# Substitutions in a nanobody against a HigA family antidote protein

The target is the addiction module antidote protein of the HigA family from Pseudomonadota, possibly a single domain of it.

Target sequence: MTATPFTDLQLRRRHPPHPGETLREDVLPALEISVTEMARRLGLARETLSRILHGRAPISPDLAVRLERAGIGRARAWLAVQCDYDLWQAEHRAQPPIESFAELV

Starting nanobody, with residues numbered sequentially along the chain: EVQLVESGGGVVQPGGSLRLSCAASGFTFSDYLMYWYRQAAGIERELIATIRRSGGTSYVDSVKGRFTISRDNSENTMYLQMNSLRAEDTGLYYCARGNLSDPSFKYWGQGTLVTVSS

Structure prediction before any mutation:
């Protein structure tokens, strides 16, 4: 196979992308519909969808299910990408000092 | 088997032009949304142009007016005409094919190198 069969997560990125990027860059252009029309079809307020597209709000499990039922990816895949993003964000913000539980066993 | 093969990269002076090609095979080319991406050293891959099945196009702001994406469905080939090239356009250029059943997954070519330097 001469084409490289990678997901966007397998690209060598400094941090995982927010899954809204895939909706904005891949899905909307492929469907040739507006943000307003996508929001209407997915049962979202337009401003809610806009925040998701720009990484300001997460893809919820409800939205992931709706995307799958609409034929756009799989719900578990959408949630996995969101989880990767959220974990990276948490790893790169300040956390309180945490002592290992190993001393209690 | 899906194949995407880029060509047309090279060394060019600032202000010059290049035309990239992406030869596609192993799928019905006319049915698919196609992309050009580029990657400079140490930087994430950047989507720069999209061409839809309908022929509609989209561009990132940094290349609007300078780059033109096109397709020839009879030749199974996508093109990127790059004019008024700048040093910041230097990088590896990839064509890609989308997949709505798994939008996080794309087929990628091997890349063609464009170097803009005096």
């Amino acid at each position: 196979m001469t084409a490289t069969p990678f997901t966007d997560l397998q690209l060598r990125r400094r941090h995982p992308p927010h899954p809204g990027e895939t909706l904005r860059e891949d899905v909307l252009p492929a469907l040739e519909i507006s943000v307003t029309e996508m929001a209407r079809r997915l049962g979202l307020a337009r401003e809610t969808l806009s925040r998701i597209l720009h990484g300001r709000a997460p893809i919820s499990p409800d939205l992931a299910v709706r995307l799958e039922r609409a034929g756009i990816g799989r719900a578990r895949a959408w949630l996995a990408v969101q989880c990767d993003y959220d974990l990276w964000q948490a790893e790169h913000r300040a956390q309180p000092p945490i002592e290992s539980f190993a001393e209690l066993v | 088997e899906v194949q995407l093969v880029e060509s047309g990269g090279g060394v060019v002076q600032p202000g010059g032009s290049l035309r990239l090609s992406c030869a596609a095979s192993g799928f019905t080319f006319s049915d698919y949304l196609m992309y050009w991406y580029r990657q400079a050293a140490g930087i994430e891959r950047e989507l720069i142009a999209t061409i839809r099945r309908s022929g509609g196009t989209s561009y990132v702001d940094s290349v609007k007016g300078r780059f033109t994406i096109s397709r020839d469905n009879s030749e199974n080939t996508m093109y990127l005409q790059m004019n008024s090239l700048r040093a910041e356009d230097t990088g590896l250029y990839y064509c890609a094919r989308g997949n709505l059943s798994d939008p996080s997954f794309k087929y990628w070519g091997q890349g063609t190198l464009v170097t803009v330097s005096s």

All structures and effects on binding described here are computer predictions, not measurements.

## Round 1: P103L

The substitution P103L, in the nanobody's CDR3, underperforms the starting design in silico. Pro103 rests against the target's Val27, Ile72, Gly73 and Trp78, a largely nonpolar patch. Leucine is also nonpolar, yet the variant yields no reliable model of the complex, which suggests that the shape or rigidity of the proline ring matters. The starting design remains the parent sequence, on which the next substitution is made.

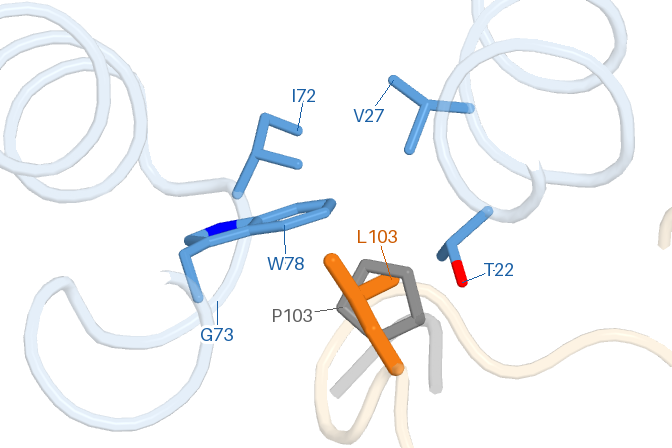
P103L is shown with the old side chain in gray, the new one in orange, and target residues Thr22, Val27, Ile72, Gly73 and Trp78 in blue. These views use one predicted model apiece and draw its polar contacts as dashes; a bond that most other predictions lack is treated as absent in the text.

## Round 2: K106R

Exchanging lysine for arginine in CDR3, K106R, is predicted to weaken binding. Lys106 forms salt bridges with the target's Asp8 and Asp26, whereas the arginine variant cannot be placed on the target with confidence. The positive charge is conserved, so the difficulty may lie in fitting the broader guanidinium group into this site.

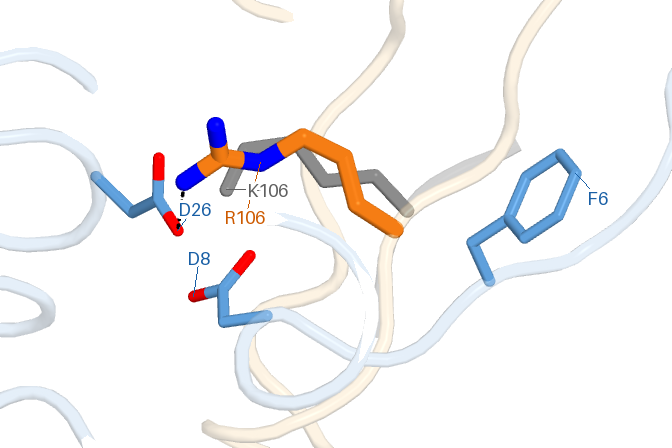
K106R is shown beside target residues Phe6, Asp8 and Asp26.

## Round 3: D102G

With D102G, also in CDR3, the design ranks lower than the parent sequence. Asp102 only grazes the target's Gly73, so its contacts do not explain why the variant lacks a dependable binding mode. One possibility is that glycine makes the loop too flexible.

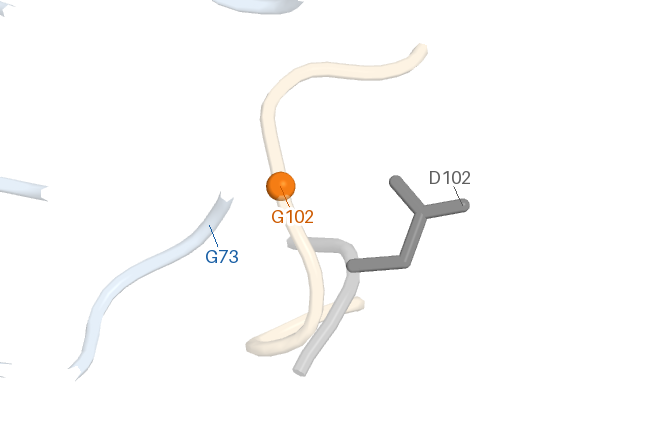
D102G is shown near the target's Gly73.

## Round 4: R52N

The CDR2 substitution R52N is predicted to be harmful. Arg52 lies against the target's Pro29 and Glu32 and donates a hydrogen bond to the Pro29 backbone. With asparagine, no convincing complex emerges. This shorter, neutral side chain probably lacks both the reach of arginine and its attraction to the nearby glutamate.

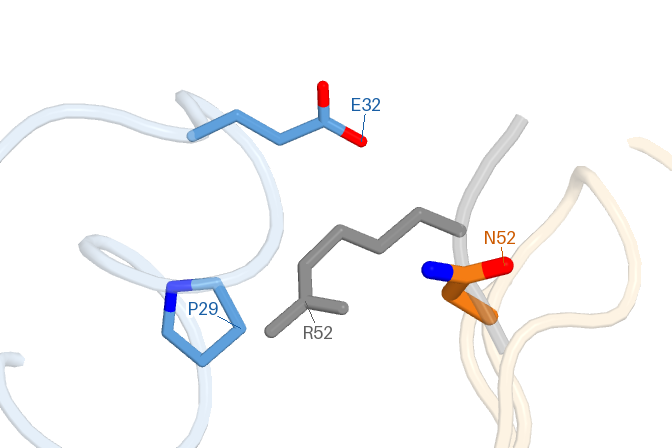
R52N appears with target residues Pro29 and Glu32.

## Round 5: F29L

The CDR1 substitution F29L outperforms the parent sequence in silico by a wide margin. Neither phenylalanine nor leucine at this position keeps up any contact with the target, and the differences appear elsewhere. The binder's Arg53 gains a hydrogen bond to the backbone of target Ala30 and a backbone hydrogen bond to target Glu32, while binder Leu100 now meets target Leu31.

In exchange, the binder gives up the packing of Tyr35 against target Asp26, the packing of Phe105 against target Thr7, and the salt bridge from Lys106 to target Asp8. The effect is presumably indirect: a smaller side chain beneath CDR1 may let the neighboring loops settle differently. F29L is carried forward in the new parent sequence.

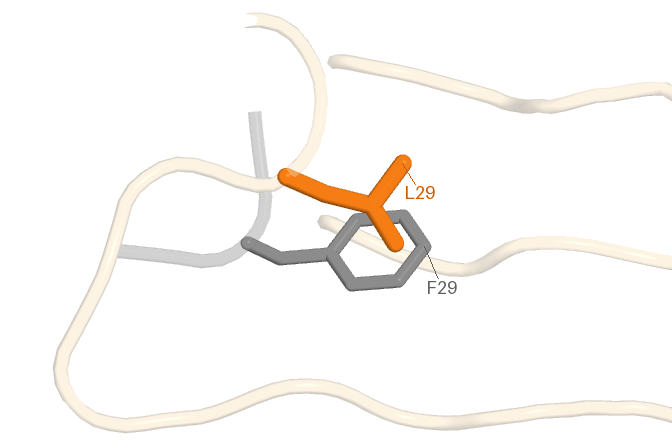
F29L is shown with no target residue close enough to be drawn.

## Round 6: L33R

Predicted binding is much weaker after L33R in CDR1. Leu33 sits against Asp26, Pro29 and Ala30 on a target helix, and the arginine variant has no trustworthy bound structure. Although the aspartate might seem to invite a positive charge, the proline and alanine offer a nonpolar surface that is likely a poor match for a long, charged side chain.

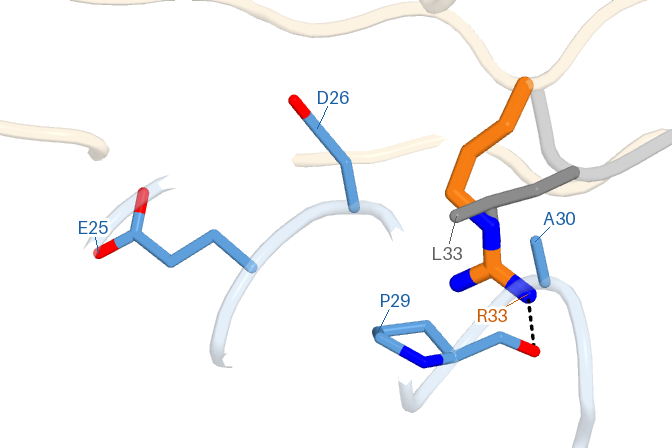
L33R is shown with target residues Glu25, Asp26, Pro29 and Ala30.

## Round 7: L33V

At the same position, L33V ranks lower than the parent sequence. Valine still touches the target's Pro29 and Ala30 but no longer reaches Asp26, and a new hydrogen bond from binder Tyr35 to the backbone of target Glu25 does not make up the difference. Taken with L33R, this suggests a need for a nonpolar side chain of sufficient length.

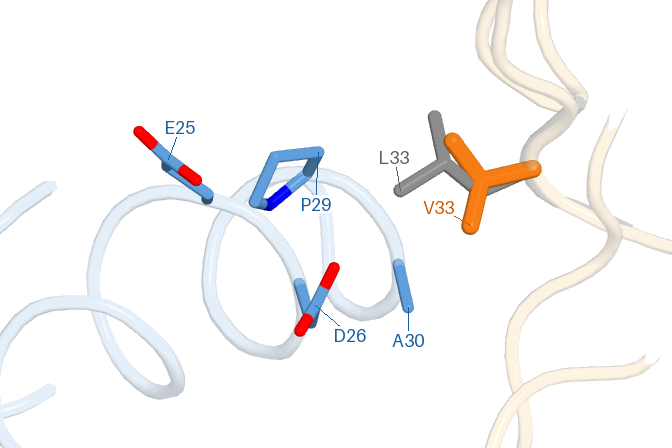
L33V appears alongside the target's Glu25, Asp26, Pro29 and Ala30.

## Round 8: R52K

In CDR2, R52K is predicted to be harmless, ranking about level with the parent sequence. Lysine leans on the target's Pro29 and Glu32 just as arginine does, although the nanobody shifts its position. A long, flexible, positive side chain seems to supply what asparagine could not. With no clear gain, the parent sequence keeps Arg52.

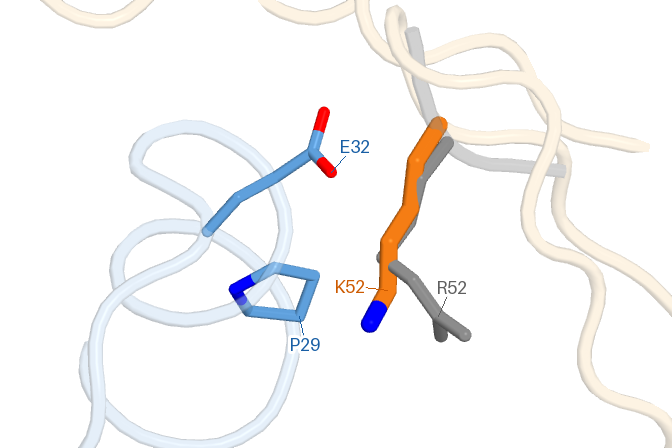
R52K is shown next to target residues Pro29 and Glu32.

## Round 9: S54Y

The CDR2 substitution S54Y is predicted to weaken binding greatly. Ser54 holds the target's Glu32 through both backbone and side-chain hydrogen bonds, whereas tyrosine merely rests against it. The nanobody moves, its Arg53 loses the hydrogen bonds to target Ala30 and Glu32, and its Leu100 parts from target Leu31. The bulky ring probably prevents the close approach on which this polar network depends.

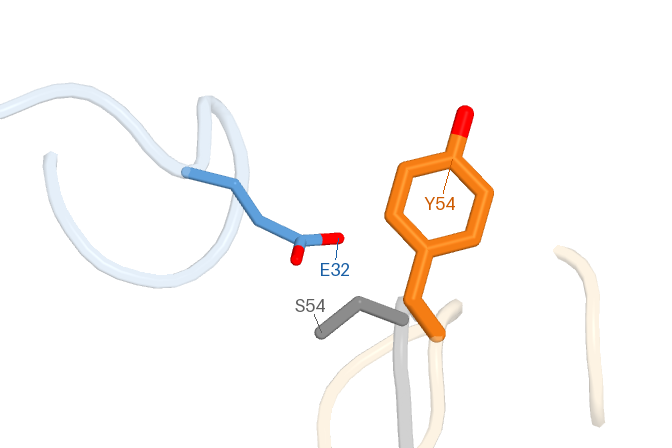
S54Y is shown with the target's Glu32.

## Round 10: R52Y

Placing tyrosine in CDR2 through R52Y gives a design that underperforms in silico. Tyr52 touches the same target residues as arginine, Pro29 and Glu32, so the contacts alone do not account for the result. However, the neutral asparagine and tyrosine both rank lower while lysine holds level, which points to a benefit from positive charge near Glu32.

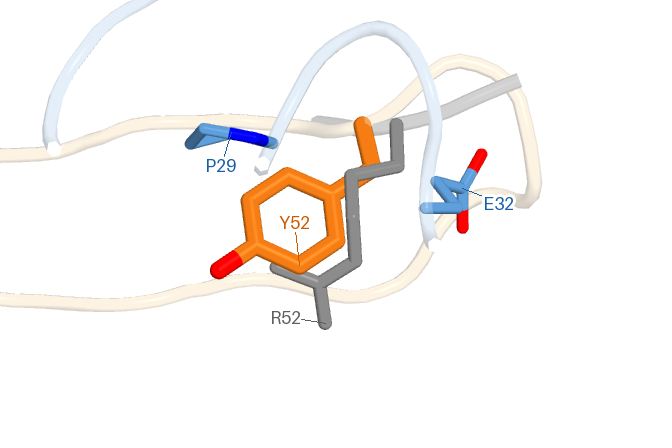
R52Y is shown beside the target's Pro29 and Glu32.

## Round 11: L100F

In CDR3, L100F is predicted to be harmful. Leu100 nestles among the target's Val27, Ala30, Leu31 and Ile72, and its backbone forms a hydrogen bond with that of Gly73. Phenylalanine retains only the contacts with Leu31 and Ile72, and binder Arg53 loses its backbone hydrogen bond to target Glu32. The flat, rigid ring apparently fits this hydrophobic patch less well than a branched aliphatic chain.

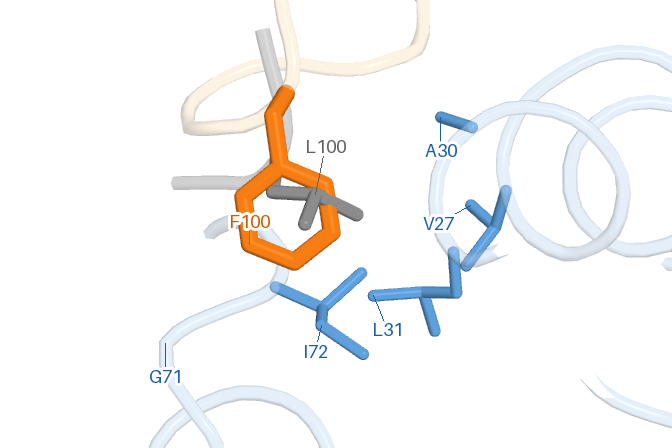
L100F is shown with target residues Val27, Ala30, Leu31, Gly71 and Ile72.

## Round 12: P103G

With P103G in CDR3, the design ranks far lower than the parent sequence. Pro103 here contacts the target's Val27, Ile72 and Gly73, and the glycine variant gives no credible bound arrangement. Glycine removes both the ring's nonpolar surface and its restraint on the backbone, and either loss could contribute.

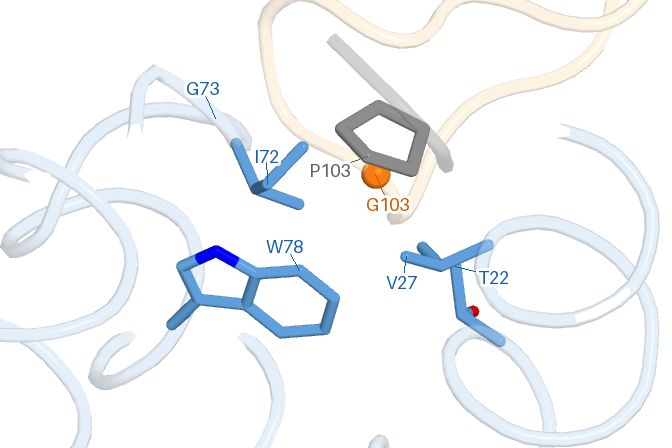
P103G appears with target residues Thr22, Val27, Ile72, Gly73 and Trp78.

## Round 13: K106R

When K106R is made in the parent sequence carrying F29L, predicted binding is much weaker. In this background, Lys106 of CDR3 pairs with the target's Asp26 but no longer with Asp8. Arginine again leaves the placement of the nanobody uncertain, supporting the inference that this salt bridge depends on the geometry of lysine as well as its charge.

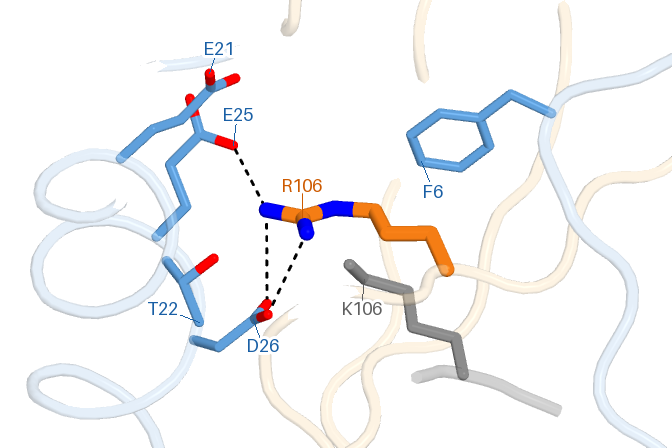
K106R is shown with target residues Phe6, Glu21, Thr22, Glu25 and Asp26.

## Round 14: S101Y

The CDR3 substitution S101Y underperforms severely in silico. Ser101 makes a main-chain hydrogen bond with the backbone of the target's Gly73, and the tyrosine variant produces no reliable complex. Tyrosine could in principle form the same bond, but its large ring may not fit where the two backbones run so close together.

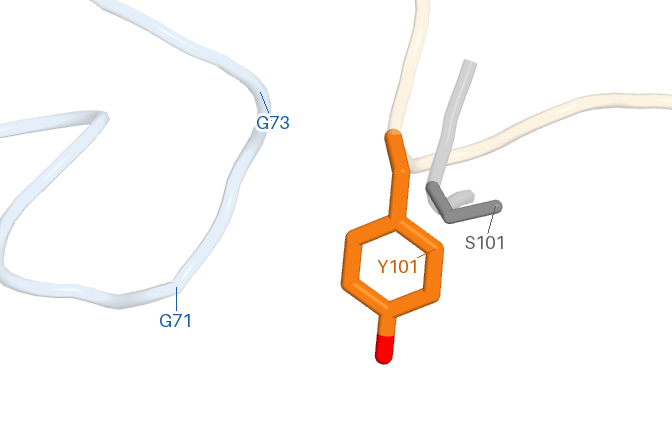
S101Y is shown near target residues Gly71 and Gly73.

## Round 15: G98I

In CDR3, G98I is predicted to strengthen binding. Gly98 has no lasting contact with the target, whereas isoleucine reaches Asp26 and Ala30 on the target helix. The nanobody shifts, and its Asp102 gains a salt bridge with target Arg74 while its Leu100 loses touch with target Leu31. The added side chain plausibly fills empty space against the helix, and the new charge pair may also help. G98I joins F29L in the parent sequence.

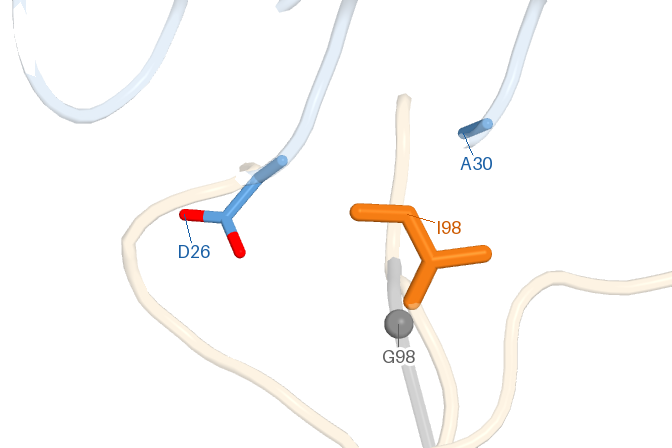
G98I is shown with target residues Asp26 and Ala30.

## Round 16: Y35N

In CDR1, Y35N is predicted to be very harmful. Tyr35 forms a hydrogen bond with the target's Asp26, and with asparagine in its place the binding mode cannot be modelled confidently. Asparagine can also donate hydrogen bonds, but it is probably too short to span the distance covered by the tyrosine ring.

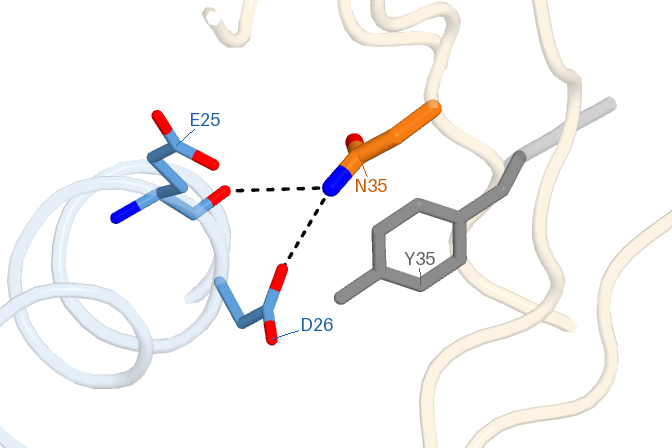
Y35N appears beside target residues Glu25 and Asp26.

## Round 17: P103L

Made in the parent sequence carrying F29L and G98I, the CDR3 substitution P103L ranks lower. Pro103 touches the target's Val27, Gly73 and Trp78. Leucine keeps these partners and adds Thr22 and Ile72 as the nanobody changes position, so broader contact does not ensure stronger predicted binding. As with the earlier leucine and glycine variants, a likely explanation is that proline holds the loop in a suitable shape.

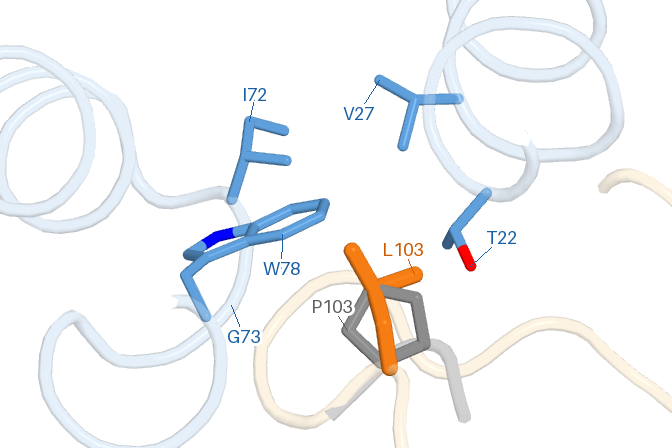
P103L is shown with the old binder laid onto the new pose, alongside target residues Thr22, Val27, Ile72, Gly73 and Trp78.

## The resulting design

The best design overall carries F29L and G98I. It ranks far higher than the starting nanobody, and its interface is predicted with moderate confidence.

Final sequence: EVQLVESGGGVVQPGGSLRLSCAASGFTLSDYLMYWYRQAAGIERELIATIRRSGGTSYVDSVKGRFTISRDNSENTMYLQMNSLRAEDTGLYYCARINLSDPSFKYWGQGTLVTVSS

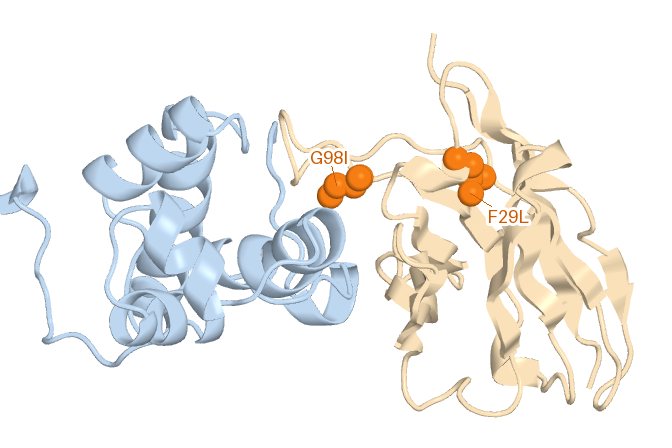
The whole final complex is shown with the target in pale blue, the binder in pale orange, and the side chains that differ from the start as orange spheres.

## What the target wants from a binder

The predictions favor a binder that covers the target's stretch from Asp26 to Glu32 and its loop from Ile72 to Arg74. Target Asp26 takes a hydrogen bond from binder Tyr35 and a salt bridge from binder Lys106, while the binder's aliphatic Leu33 and Ile98 cover the helix around it. Near target Glu32, the models prefer a long, positive side chain at binder position 52, hydrogen bonding from Arg53, and the small, polar Ser54.

Along the target's loop, the favored CDR3 has an aliphatic Leu100, a small Ser101, an acidic Asp102 facing target Arg74, and a rigid Pro103. Away from the interface, leucine is preferred to phenylalanine at binder position 29.

The predictions argue against aromatic replacements at binder positions 52, 54, 100 and 101, shorter side chains at 33, 35 and 52, arginine at 33 or 106, glycine at 102, and the loss of Pro103. Added bulk is predicted to help at position 98, where a nonpolar side chain replaces a glycine and reaches the target helix.